# Varying a helical minibinder against a bacterial carrier domain

A serine set between an aspartate and a methionine, at the start of a helix, was the landmark of this binding site. It belonged to a carrier domain-containing protein from Pseudomonadota, and the binder was a miniprotein of 88 residues.

Target sequence: MFNDVKSVLSSVLQSPETIDHLTMESALLGAVPEMDSMAVVSILTALEEQYGFFVDDDEIDATVFETVGSLVKFVEYKVGVVS

Starting binder sequence: MLRREYRERRLRILKRMAKSLEIAEVIKARGLREVAREAAAGDPDAREVARAVVEKARRQRRMMIAHFGRALRALAEEAEREGMHDDN

Structure prediction before any mutation:
């Protein structure tokens, strides 16, 4: 899951050098310059397409994008993987 | 397209836009809080950095409105091509 999510981030943000070094604890929102509001939109769309789920507005806020780990946990929750 | 389908798809687009704008405001607020800390520490460039944060936020908002506007227009055009039908 972690590597799959990093692949989505790398594709959307078009910054593979930056993304390659990220860990589960790495900050995203406010720390990665490419992680702006349009990137959030693109990431959500890419995840929905890749995993076949829908994100409801009730399920998400800025905290989901705080770190790589928070985003991975959100994806695991949506696909039904026990974290 | 059923009228219910059109309404549900339109609502989904609008909810996603509202959430995305909410997140954009969080990003702006974080940038301004960082600038405020730098100003308190005596950074002489703080005012200019604050201006840049606001301008970036304005560009992001414009891009999002255009993005979701295109999505709404595409949905309306699809509904017009198919014609809308009463819900069952």
């Amino acid at each position: 899951m972690f590597n799959d999510v990093k692949s989505v981030l790398s594709s959307v943000l078009q910054s593979p050098e930056t993304i390659d070094h990220l860990t589960m604890e790495s900050a995203l929102l406010g720390a990665v310059p490419e992680m702006d509001s349009m990137a959030v939109v693109s990431i959500l769309t890419a995840l929905e397409e890749q995993y076949g789920f829908f994100v409801d507005d009730d399920e998400i806020d800025a905290t989901v994008f705080e770190t790589v780990g928070s985003l991975v946990k959100f994806v695991e929750y949506k696909v039904g993987v026990v974290s | 397209m059923l009228r219910r389908e059109y309404r549900e798809r339109r609502l989904r687009i609008l909810k996603r836009m509202a959430k995305s704008l909410e997140i954009a405001e969080v990003i702006k607020a974080r940038g301004l809080r960082e600038v405020a800390r730098e100003a308190a520490a005596g950074d002489p460039d703080a005012r200019e950095v604050a201006r840049a944060v606001v301008e970036k936020a304005r560009r992001q908002r414009r891009m999002m409105i255009a993005h979701f506007g295109r999505a709404l227009r595409a949905l309306a055009e699809e509904a017009e091509r198919e014609g809308m039908h009463d819900d069952n």

Nothing here was measured: the structures were predicted, and each effect on binding was a computational judgment of the modelled interface.

On the target, that serine, Ser37, lay among the hydrophobic Leu29, Met38, Val40 and Val41, while Asp36, Glu48, Asp57 and Glu66 gave the site negative charge. The binder met this surface with two helices, the first contributing residues from Lys15 to Arg30 and the second from Gln60 to Phe68. Each mutant was made from the best design so far, called the baseline, and compared with it.

1. Changing serine 20 to threonine, in the binder's first helix, improved the modelled interface. The serine had only grazed the target's Ser37 and Val41, whereas threonine rested against Val41. Its extra methyl group probably gave the valine a better nonpolar partner. Thr20 joined the baseline.

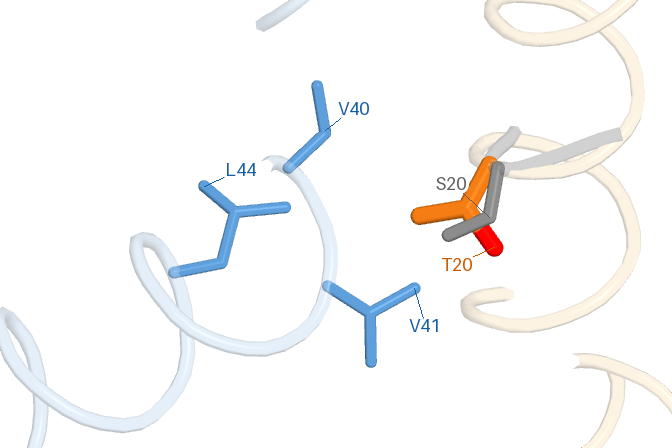
Serine 20 to threonine is shown near target Val40, Val41 and Leu44, with the old side chain gray, the new one orange and target residues blue. Dashes in these pictures mark polar contacts in a single prediction; the text counts only contacts that most of the models share.

2. Lysine 19 to glutamate, together with arginine 30 to methionine, greatly reduced predicted binding. Lys19 had hydrogen-bonded to the backbone of target Asp57 and Ile60, and Arg30 had formed a salt bridge with target Glu66. The mutant could not be placed reliably. Losing positive charge and adding an acid plausibly suited this acidic surface poorly, though neither change was tested alone.

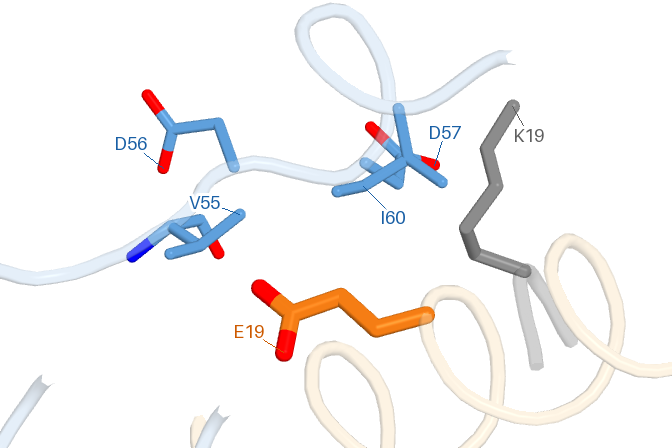
Lysine 19 to glutamate is shown near target Asp56, Asp57 and Ile60.

3. The mutant combining arginine 16 to histidine and threonine 20 to isoleucine came out far behind in the prediction. Arg16 had paired with the target's Glu48 and bonded to its Val55 backbone, while Thr20 had met its Val41. With no dependable model of the complex, the shortened side chain at 16 and the enlarged one at 20 both remained suspects.

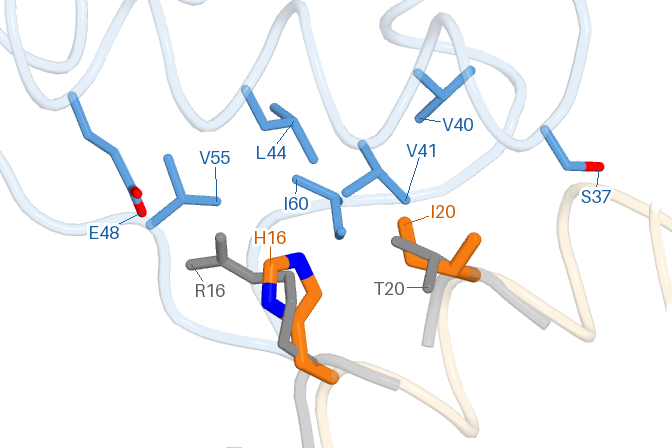
Arginine 16 to histidine and threonine 20 to isoleucine are shown with target Val41, Glu48 and Val55.

4. Isoleucine 27 to asparagine with arginine 30 to glutamate was computed to be highly unfavorable. Ile27, in the first helix, had lain against target Leu29, Asp36 and Ser37, and no convincing complex remained. Asparagine offered less hydrophobic surface, and glutamate put a like charge where Arg30 had paired with target Glu66. Either could have been responsible.

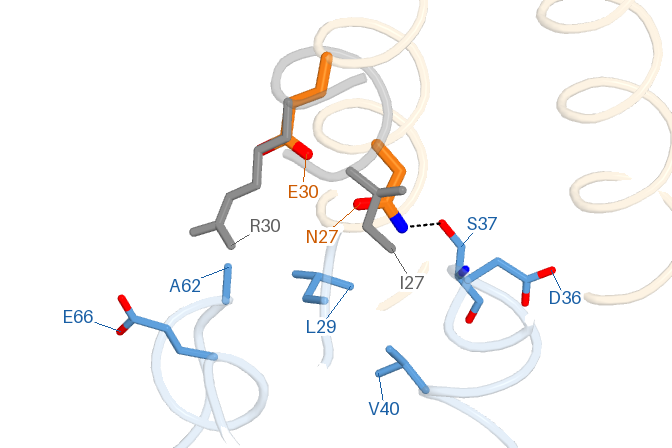
Isoleucine 27 to asparagine and arginine 30 to glutamate are shown with target Leu29, Ser37 and Glu66.

5. Arginine 16 to leucine improved predicted binding. The binder gave up its salt bridge to target Glu48 and its hydrogen bond to the Val55 backbone, and leucine only brushed those residues, Asp57 and Ile60. Elsewhere, binder Lys56 gained a salt bridge with target Asp36, while Lys19 lost its bond to target Ile60 and His67 left target Met38. The local contacts did not explain the gain, which may have reflected a resettling of the binder. Leu16 was carried forward.

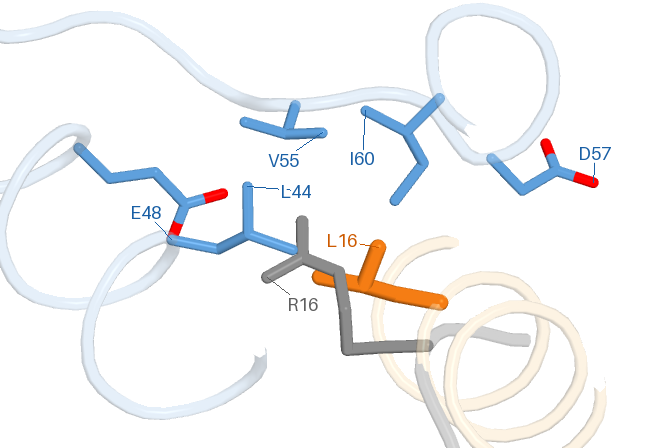
Arginine 16 to leucine is shown near target Leu44, Glu48 and Val55.

6. With methionine 64 to valine, in the second helix, the modelled interface deteriorated sharply. Methionine had spanned target Ser37, Met38 and Val41, but valine reached only Met38. Binder Lys56 also lost target Asp36 and Ile23 lost target Ala62, although Leu16 gained contact with target Asp57. The short, branched side chain apparently lacked the necessary reach.

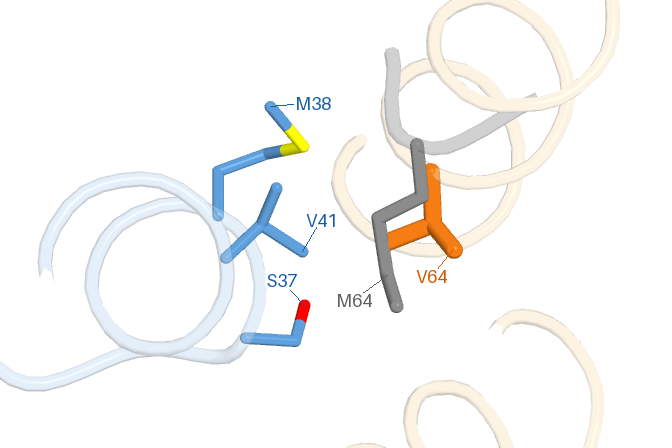
Methionine 64 to valine is shown with target Ser37, Met38 and Val41.

7. The lysine 19 to phenylalanine mutant was expected to be a much weaker binder. Lysine had lain along target Asp57 and Ile60, while the mutant's position was uncertain. A rigid, uncharged ring was probably a poor substitute for a flexible cation beside this acidic loop.

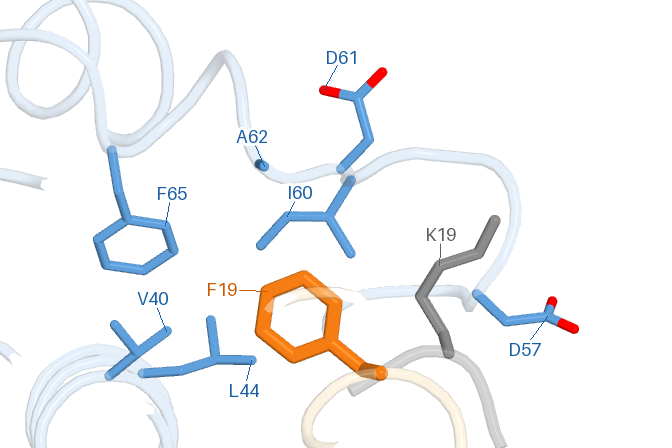
Lysine 19 to phenylalanine is shown near target Asp57, Ile60 and Phe65.

8. Valine 26 to glutamine left predicted binding essentially unchanged. This first-helix position loosened its contact with target Ala62, while binder Arg30 gained a hydrogen bond to the backbone of target Leu29. The effects may have cancelled, or the valine may have contributed little. The baseline kept Val26.

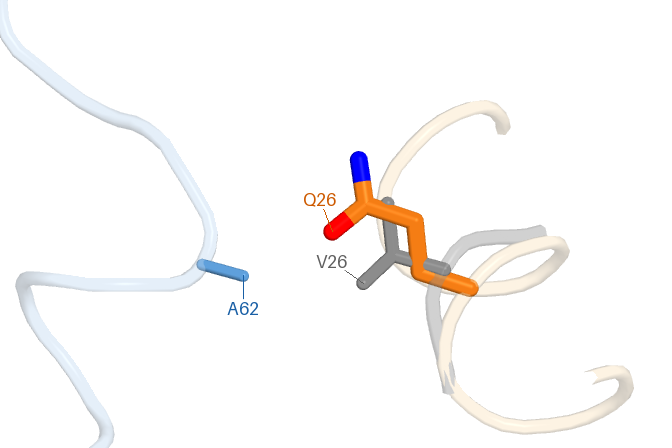
Valine 26 to glutamine is shown beside target Ala62.

9. Methionine 63 to alanine came out level with the baseline in the prediction. Alanine still touched target Met38 from the second helix, suggesting that most of the longer side chain was dispensable. The change was not retained.

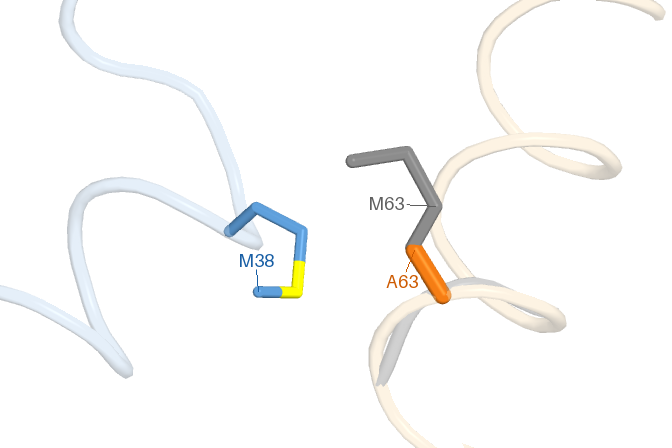
Methionine 63 to alanine is shown beside target Met38.

10. Isoleucine 27 to histidine reduced predicted binding severely. Isoleucine had fitted against target Leu29, Asp36 and Ser37, but the mutant had no trustworthy binding mode. A flat, polar ring presumably could not reproduce that aliphatic fit.

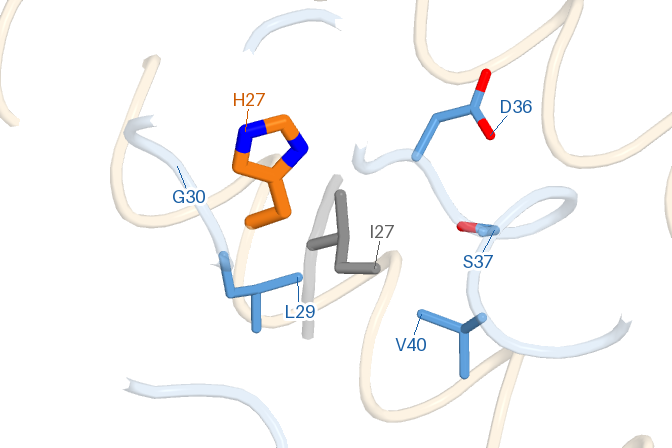
Isoleucine 27 to histidine is shown near target Leu29, Asp36 and Ser37.

11. Glutamine 60 to phenylalanine was computed to be strongly unfavorable. From the second helix, glutamine had touched target Asp36 and Met38 and hydrogen-bonded to Ser37 and to the backbone of Ser37 and Met38. Backbone amides at the start of a helix often need outside partners, and phenylalanine's inability to serve as one may explain why no reliable complex emerged.

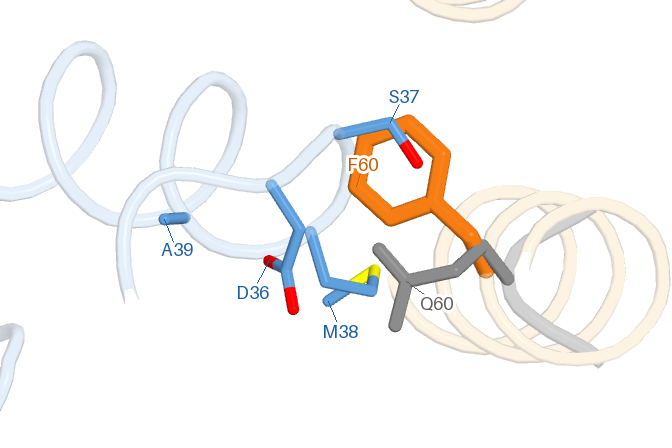
Glutamine 60 to phenylalanine is overlaid on the baseline's pose near target Asp36, Ser37 and Met38.

12. Isoleucine 27 to threonine fell far behind in the prediction. The contacts with target Leu29, Asp36 and Ser37 gave way to an uncertain placement. Threonine is branched like isoleucine but smaller and more polar, so branching alone seemed insufficient.

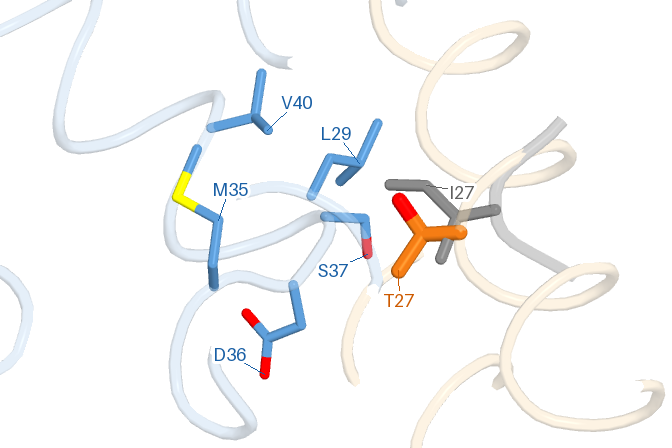
Isoleucine 27 to threonine is shown near target Leu29, Ser37 and Val40.

13. Changing methionine 64 to tryptophan made the modelled interface deteriorate badly, leaving no credible arrangement. The bulky indole probably could not fit where flexible methionine had settled among target Ser37, Met38 and Val41.

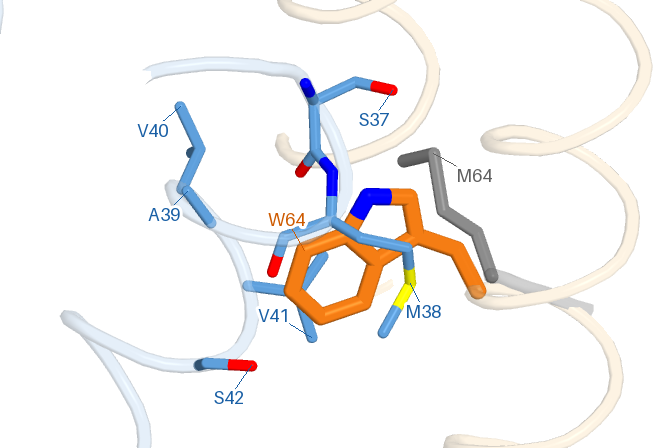
Methionine 64 to tryptophan is overlaid on the baseline's pose near target Ser37, Met38 and Val41.

14. Isoleucine 27 to glutamate was expected to give a far weaker binder, and its docking was unresolved. An acid between target Leu29 and Asp36 risked both burial and repulsion. Taken with histidine and threonine, however, the simplest shared explanation was lost hydrophobic packing.

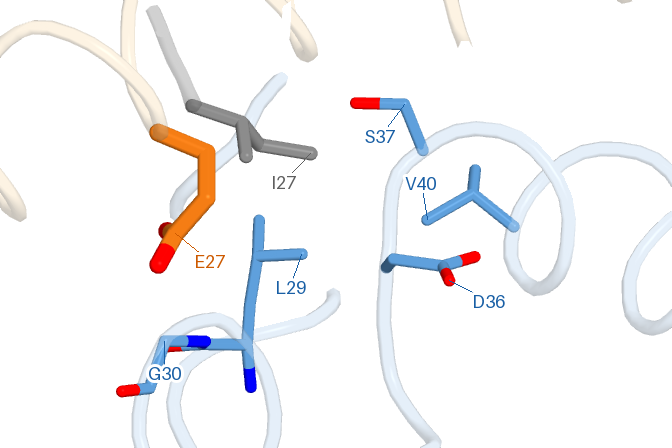
Isoleucine 27 to glutamate is shown near target Leu29, Asp36 and Ser37.

15. Arginine 30 to methionine plus methionine 64 to tyrosine greatly reduced predicted binding. The first removed the charge that paired with target Glu66, and the second put a ring where methionine had met target Ser37, Met38 and Val41. The complex could not be modelled with confidence, as with tryptophan at 64, but the two effects were inseparable.

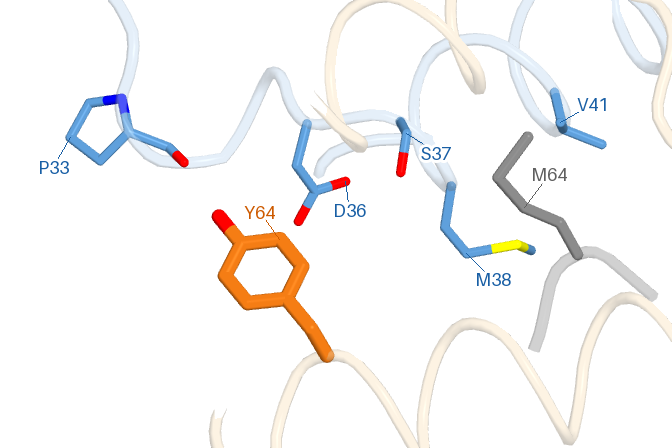
Methionine 64 to tyrosine is overlaid on the baseline's pose near target Ser37, Met38 and Val41.

16. Isoleucine 23 to phenylalanine with glutamine 60 to glutamate was computed to be very unfavorable. No clear binding mode survived. The ring may have crowded target Asp61 and Ala62, which Ile23 had contacted from the first helix, or glutamate may have been repelled by target Asp36 and upset the hydrogen bonds around Ser37.

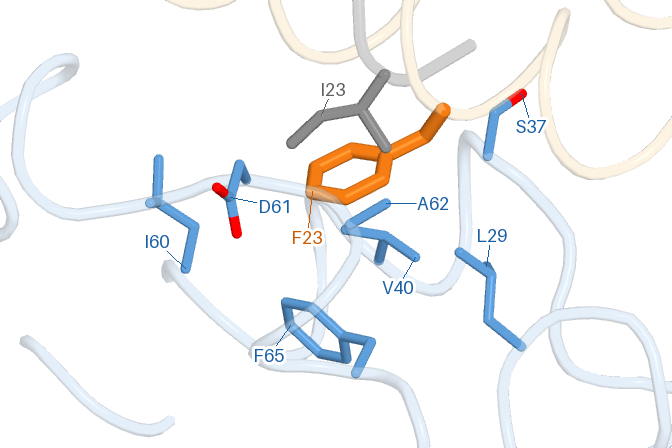
Isoleucine 23 to phenylalanine is shown near target Val40, Asp61 and Ala62.

17. Phenylalanine 68 to tyrosine and alanine 71 to arginine, both in the second helix, together came out ahead in the prediction. Tyrosine preserved the ring's contact with target Val41, while arginine formed a salt bridge with target Glu48 where alanine had made no consistent contact. Binder Gln60 also gained a hydrogen bond to target Asp36. The new charge pair was a plausible contributor, but neither change was isolated. Both entered the baseline.

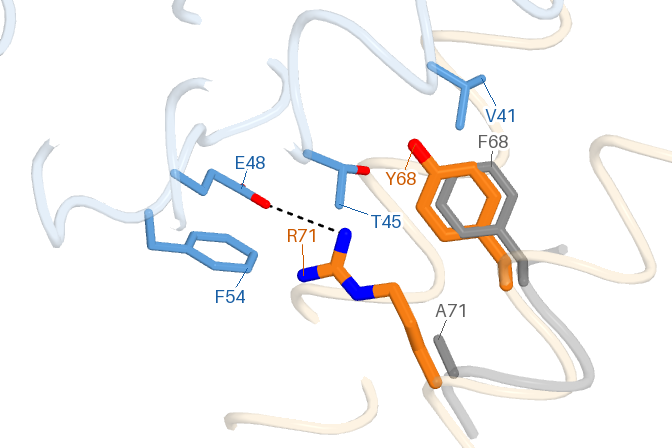
Phenylalanine 68 to tyrosine and alanine 71 to arginine are shown with target Val41, Thr45 and Glu48.

18. With lysine 19 to leucine, predicted binding was much reduced. Lysine's contacts with target Asp57 and Ile60 had no reliable counterpart in the mutant. Leucine lacked both the length and the charge that seemed to suit this loop.

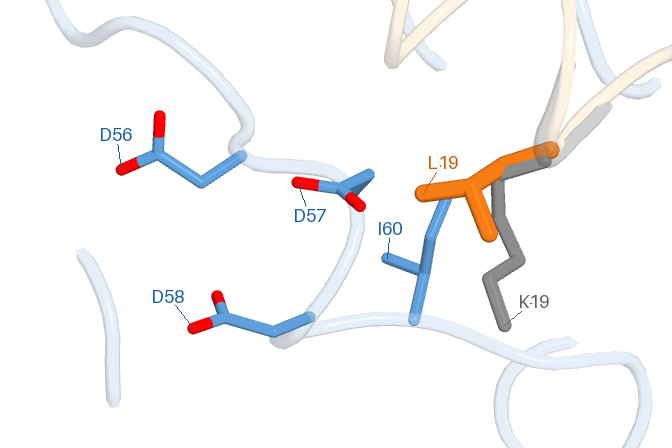
Lysine 19 to leucine is overlaid on the baseline's pose near target Asp57 and Ile60.

19. Lysine 19 to methionine came out behind in the prediction. Methionine kept the contacts with target Asp57 and Ile60, and the loss was milder than with leucine or phenylalanine. An unbranched chain thus appeared to preserve the fit, with the remaining deficit perhaps due to the missing positive charge. Lys19 stayed.

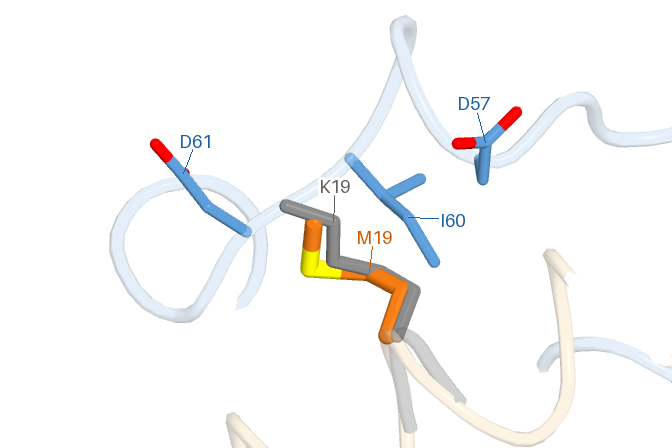
Lysine 19 to methionine is shown near target Asp57, Ile60 and Asp61.

The best design overall was mutant 17, expected to be a far stronger binder than the start. It carried arginine 16 to leucine, serine 20 to threonine, phenylalanine 68 to tyrosine and alanine 71 to arginine.

Final binder sequence: MLRREYRERRLRILKLMAKTLEIAEVIKARGLREVAREAAAGDPDAREVARAVVEKARRQRRMMIAHYGRRLRALAEEAEREGMHDDN

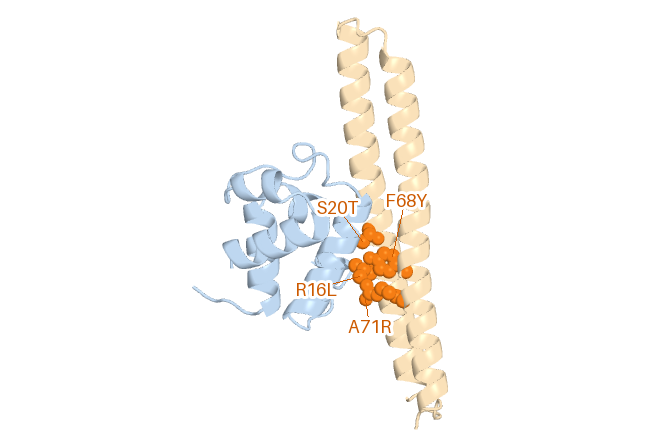
The final complex is shown with the target pale blue, the binder pale orange and the side chains that differ from the start as orange spheres.

The predictions favored a close fit around the target's Ser37, supplied by the binder's aliphatic Ile27, hydrogen-bonding Gln60 and long, flexible Met64. They also favored threonine over serine at binder position 20, against target Val41, and leucine over arginine at 16, near target Val55. Lysine was preferred at 19, beside target Asp57. In the best model, binder Arg30, Lys56 and Arg71 paired with target Glu66, Asp36 and Glu48 respectively, and Tyr68 covered target Val41, although their separate contributions were not established.

Binder positions 26 and 63 each tolerated the one substitution tried. The predictions argued against polar replacements at 27, a phenyl ring at 60, short branched or bulky aromatic side chains at 64, and giving up the slender, positively charged side chain at 19.